Designing a minibinder against an Alkalihalobacillus heavy-metal-associated domain

The target was a heavy-metal-associated domain-containing protein from Alkalihalobacillus, and the sequence used may represent just one of its domains. The site spanned a helix, the strands beside it and nearby loops, which faced the second and third helices of a 94-residue minibinder.

Target sequence: MGILIERMCGVEERCEMVEETTIAIKGMTSYQCHSTIRSALLDLAGVFAVEIYLDEEKGVITYDENKVSINELTSLIQRKGYDVE

Starting binder: DRRLLRWVRMLIRIAKAIDAALQERRAAGDPEVTPYVLSAAAQIVDDLQRAEPSVKKFIAQGKPGAAARLLRLLEKRLRKFAKKNKAEEYMNLQ

Every structure here was computed, and every verdict on binding came from scoring those models rather than from measurement. Each round made replacements in the parent sequence, the best binder up to that point.

Round 1 combined K63V and R77Y, and the predicted effect was strongly negative. The binder's loop residue K63 had rested against target M17, which valine only grazed. On the third helix, tyrosine kept hydrogen bonds to target E20 and T62 but could not reproduce arginine's salt bridges to target E20 and E51. Losing a positive charge beside these acids may have mattered, though the replacements were not tested separately. Both were dropped.

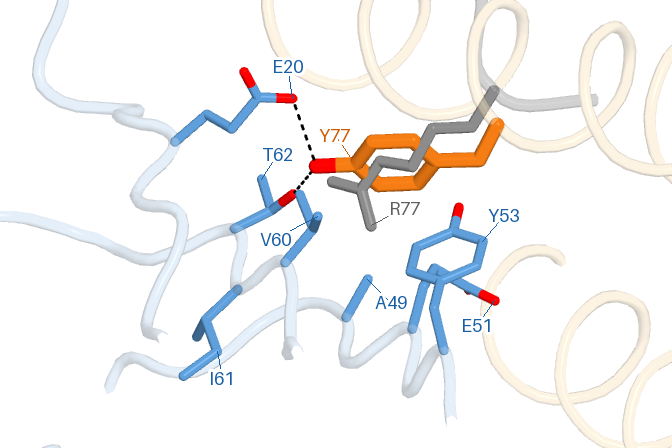
R77Y near target E20, E51, V60 and T62, with the old side chain in gray, the new one in orange and target residues in blue. Dashes in these pictures mark polar contacts in a single prediction; the text goes by what most predictions agree on, which may be fewer bonds.

Round 2 introduced Y36H and S39Y on the second helix, and the design was predicted to bind more tightly. Binder Y36 had leaned on target L54, whereas histidine contacted target Y31, L54 and D55 and formed hydrogen bonds with Y31. At position 39, serine's hydrogen bond to target H34 gave way to a ring lying against target Y31 and H34, with a hydrogen bond to the backbone of target S35. Fuller coverage of this patch plausibly explained the gain, and the pair entered the parent sequence.

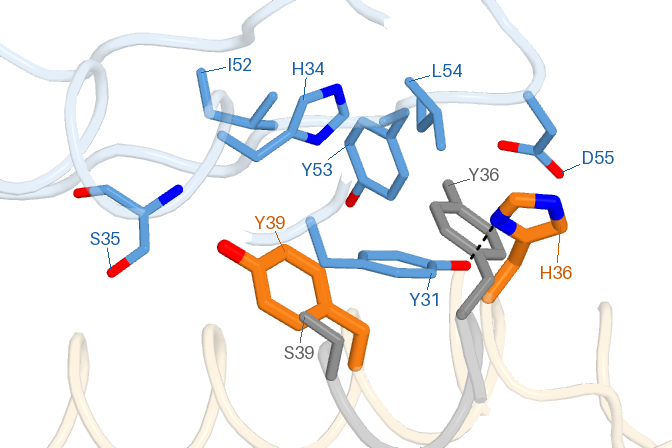
Y36H and S39Y among target Y31, H34, S35, L54 and D55.

In round 3, P35R left predicted binding essentially unchanged. Arginine lay against target Y31, which the second-helix proline had only brushed, but the extra contact brought no evident benefit and proline stayed.

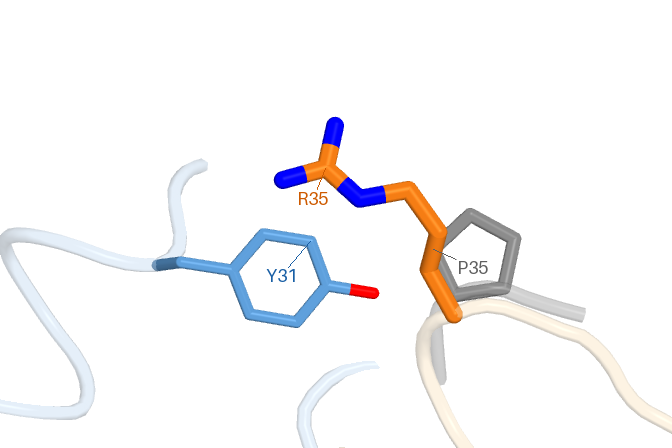
P35R beside target Y31.

Round 4 tried P35W, which was level with the parent sequence by the score. Tryptophan also reached target Y31, while binder H36 lost its packing on that ring and binder S54 lost contact with target F48. Gains and losses may have cancelled, and it was not kept.

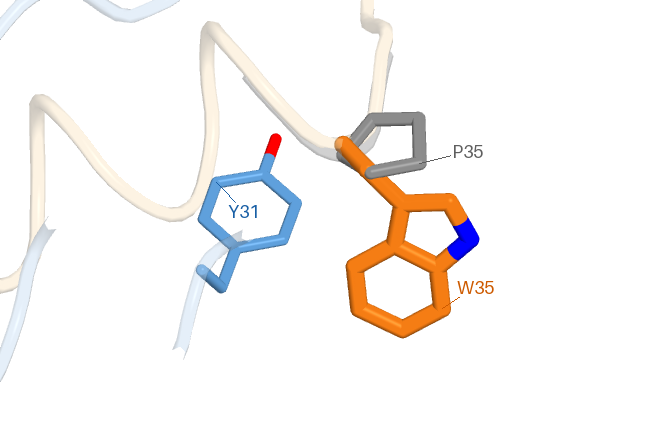
P35W beside target Y31.

R72K, in round 5, was expected neither to help nor to hurt. Neither side chain at this third-helix position made lasting contact with the target, so arginine remained.

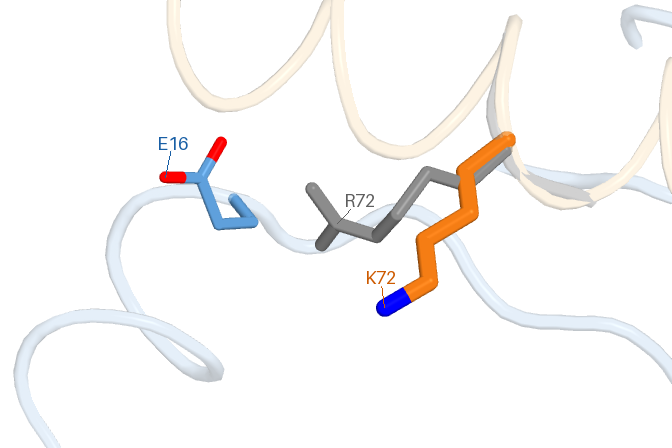
R72K and target E16.

Round 6 paired R50Y with L73Q, and the binder was predicted to bind far more weakly. On the second helix, R50 had touched target L42 while lying near the like-charged target R38, and on the third, L73 had rested on target E20. The variant could not be placed reliably on the target, so its contacts offered no explanation. Both replacements were discarded.

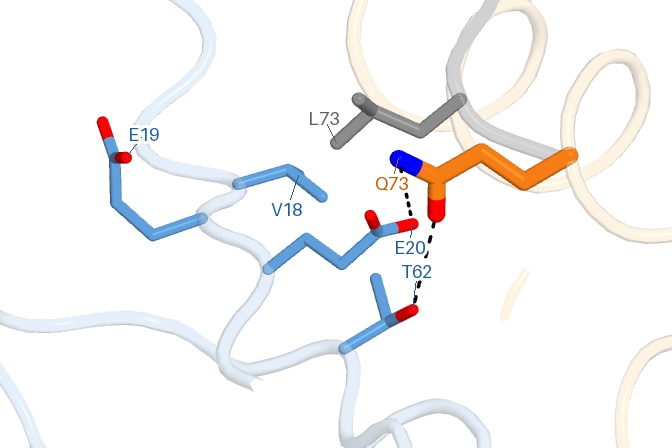
L73Q near target V18, E19, E20 and T62.

Round 7 made the single replacement D47N, and the result was superior by the score. This second-helix aspartate had formed a salt bridge with target R38 but also sat close to the negative target E51. Asparagine, similar in size but neutral, hydrogen-bonded to R38 and preserved both the packing on target A49 and the hydrogen bond to the backbone of target V50. Binder Q43 also gained hydrogen bonds with R38, while binder R77 lost its links to target E20 and T62. Relieving repulsion while keeping the polar fit was the likely advantage, and N47 joined the parent sequence.

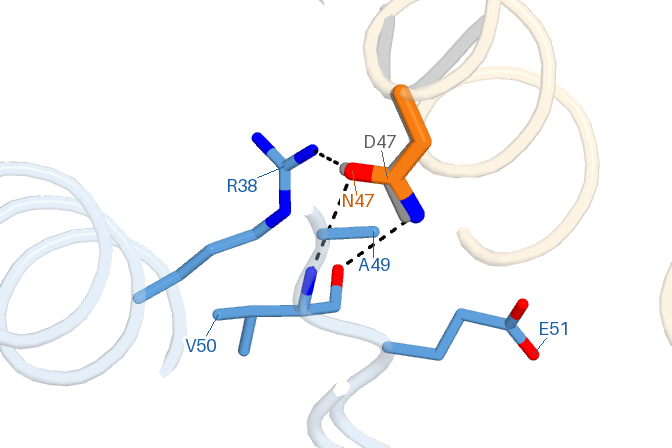
D47N among target R38, A49, V50 and E51.

For F58V with R69Q, in round 8, the predicted effect was neutral. Valine on the second helix still touched target F48 but no longer reached target V18. Glutamine on the third kept its packing on V18, giving up arginine's hydrogen bond to that residue's backbone and its salt bridge to target E19. Removing a positive charge near target R14 may have offset these losses. Neither was adopted.

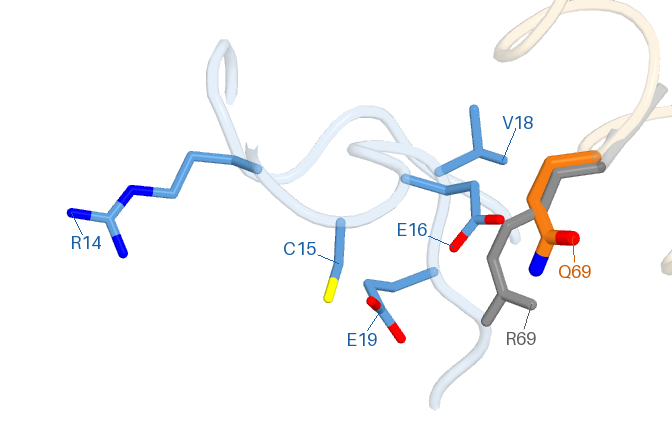
R69Q near target R14, E16, V18 and E19.

Round 9 tested N47M, which was expected to hurt substantially. Methionine lay against target A49 and E51 but lacked the hydrogen bonds to target R38 and the V50 backbone, and binder Q43 lost its hold on R38 as well. Binder R77 regained its links to target E20 and T62 without rescuing the design. Removing the charge at 47 was apparently useful only if hydrogen bonding survived, so asparagine stayed.

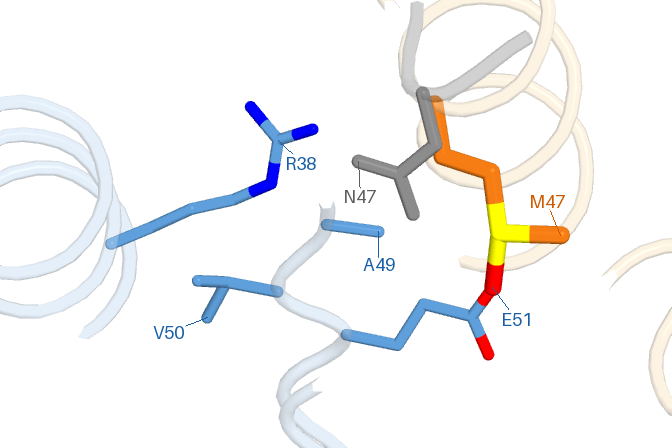
N47M among target R38, A49, V50 and E51.

In round 10, G65Y made no appreciable difference to predicted binding. The third-helix glycine had scarcely met target E13, and tyrosine instead reached target I5, outside the main site. That peripheral contact seemed to add little and was not carried forward.

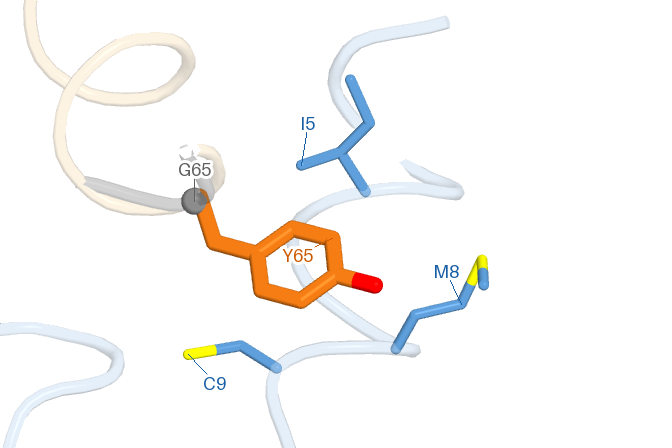
G65Y near target I5, M8 and C9, with the old binder laid onto the new pose.

H36F, in round 11, scored on a par with the parent sequence. Phenylalanine maintained the packing on target L54 and D55 without histidine's hydrogen bonds to target Y31, suggesting that those bonds were dispensable with this ring in place. Histidine was retained.

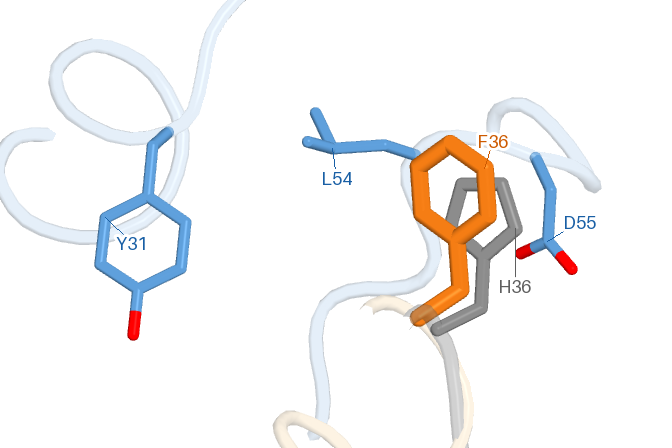
H36F beside target Y31, L54 and D55.

Round 12 made R50F, and the design was predicted to bind more weakly. Phenylalanine kept the contact with target L42, added one with target F48 and removed the positive charge near target R38, while binder I44 lost contact with target E51. These mostly attractive changes did not explain the decline. Arginine stayed, and the result raised the possibility that R50Y had contributed to the loss in round 6.

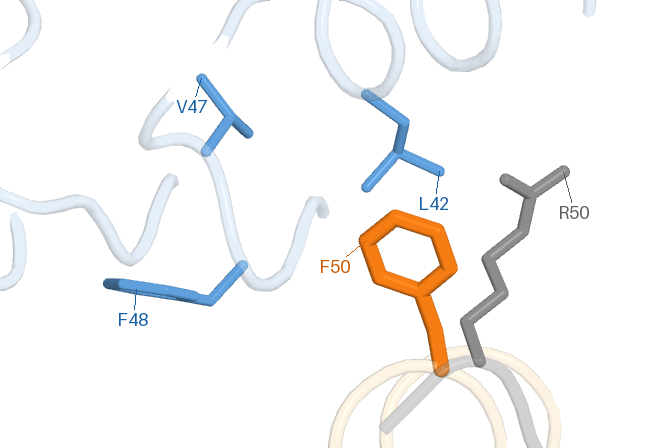
R50F near target L42, V47 and F48.

Round 13 combined F58Y and K76E with little predicted effect. Tyrosine preserved the packing on target V18 and F48, reached target M17 and hydrogen-bonded to target D64. On the third helix, glutamate forfeited lysine's salt bridge with target E20. One replacement may have offset the other, and neither was kept.

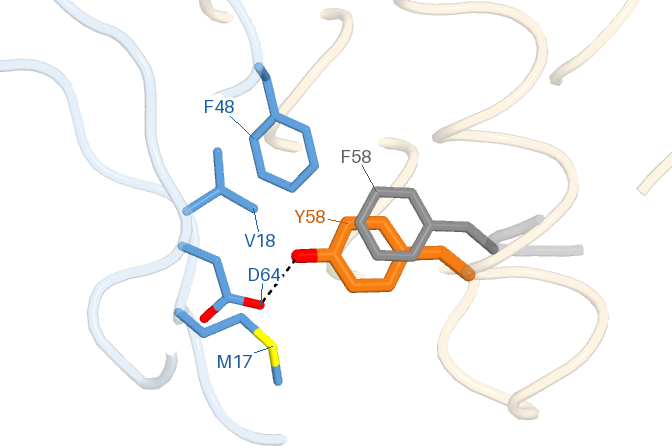
F58Y among target M17, V18, F48 and D64.

With N47E and L70M, round 14 was far inferior by the score. Methionine on the third helix touched target V18 and F48 just as leucine had. Glutamate formed a salt bridge with target R38 and kept the hydrogen bond to the target V50 backbone, but the binder shifted, and its H36 lost the hydrogen bonds to target Y31 and the packing on target L54. The longer acid may have forced that movement, although L70M could also have contributed. The pair was rejected.

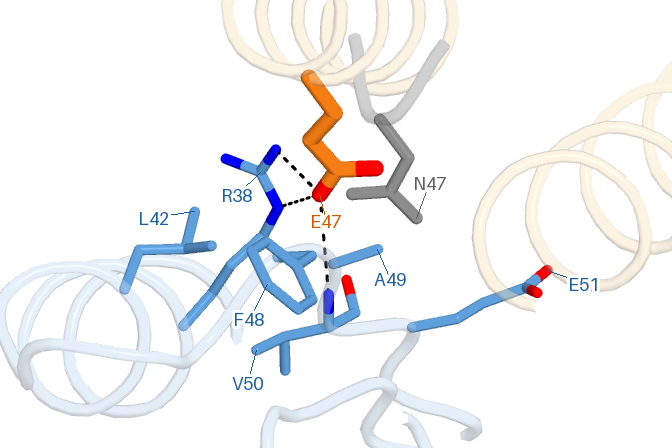
N47E near target R38, A49, V50 and E51.

Round 15 brought N47D together with R69K, and the predicted effect was negative. Lysine formed salt bridges with target E16 and E19 and kept the contacts with target V18. Aspartate restored the salt bridge to target R38 but again placed a negative charge by target E51, and binder Q43 lost its hydrogen bonds with R38. Given round 7, aspartate was the likelier cause. The parent sequence stood.

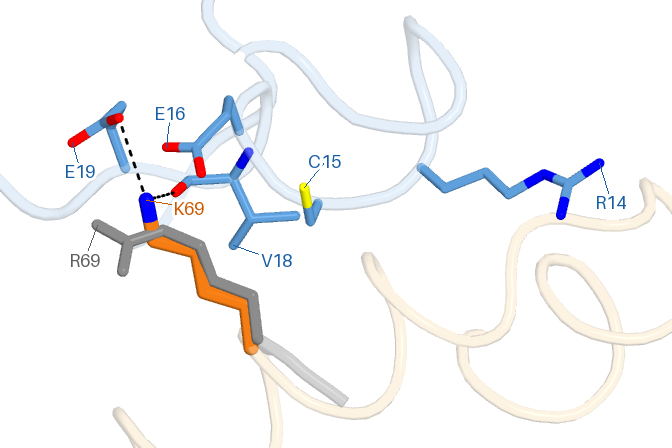
R69K near target R14, E16, V18 and E19.

In round 16, Y39S with D46W was predicted to bind about as tightly as the parent sequence. Serine exchanged packing on target Y31 and H34 for a hydrogen bond to H34. Tryptophan on the second helix still lay against target R38 but lacked aspartate's salt bridge, and binder Q43's hydrogen bonds with R38 disappeared too. These interactions therefore seemed replaceable, at least in this combination, which was not adopted.

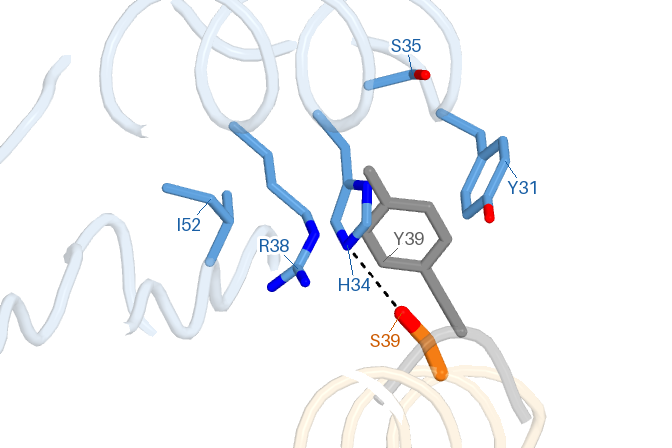
Y39S near target Y31, H34, S35 and R38.

Round 17 joined H36T to R77H, a pairing expected to hurt. Threonine kept the hydrogen bonds with target Y31 but lost the packing on target L54 and D55. Histidine at 77 hydrogen-bonded to target E20 and E51, yet gave up the salt bridge to E51 and the contact with target V60. Either the missing ring or the missing charge could have been responsible, and both replacements were dropped.

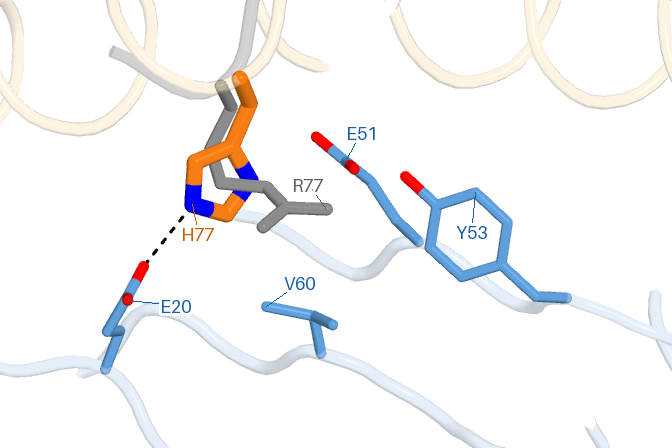
R77H near target E20, E51, Y53 and V60.

Round 18 tested Y39S alone, and predicted binding held steady. Serine again hydrogen-bonded to target H34 in place of tyrosine's ring contacts. This suggested that round 2 owed more to Y36H, although that replacement was never tested alone. Tyrosine remained.

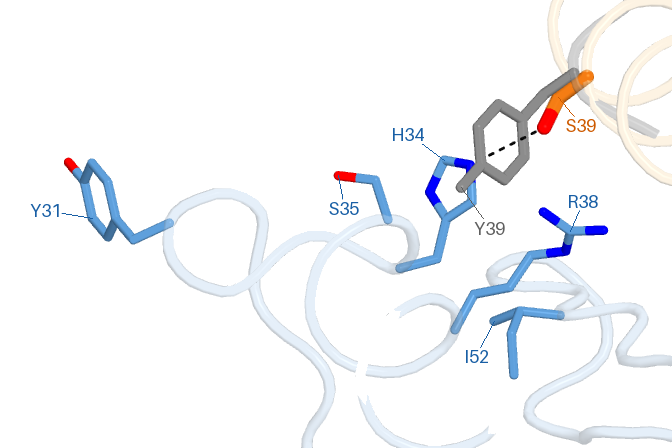
Y39S beside target Y31, H34 and S35.

The best design was the one reached in round 7, carrying Y36H, S39Y and D47N. It was predicted to bind far more tightly than the starting binder, with a confidently modelled interface.

Final binder: DRRLLRWVRMLIRIAKAIDAALQERRAAGDPEVTPHVLYAAAQIVDNLQRAEPSVKKFIAQGKPGAAARLLRLLEKRLRKFAKKNKAEEYMNLQ

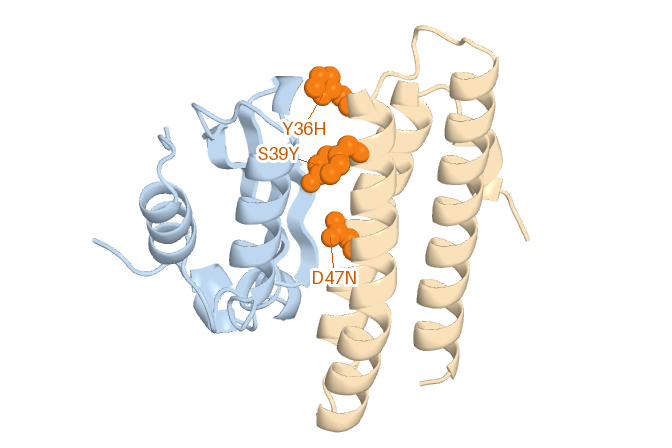
The whole final complex, with the target in pale blue, the binder in pale orange and the side chains that differ from the start as orange spheres.

The predictions most clearly favored a short, neutral, polar side chain at binder position 47, where asparagine could hydrogen-bond to target R38 and the V50 backbone without repelling target E51. Designs with an acid or methionine there fared worse. At binder position 36 they favored histidine or phenylalanine against target L54 and D55, while position 39 accepted tyrosine or serine. They also supported keeping binder R50 rather than an aromatic and, less certainly because those replacements came in pairs, keeping binder R77 beside target E51, along with binder K63 and L73. Binder Q43 lay against target R38, E51 and I52 but was never varied, and binder F58 and L70 covered the hydrophobic target V18 and F48, though their individual importance was not established. Extra bulk at binder positions 35 and 65 earned no predicted gain, and neither a new salt bridge nor added packing was by itself a reliable sign of a better design.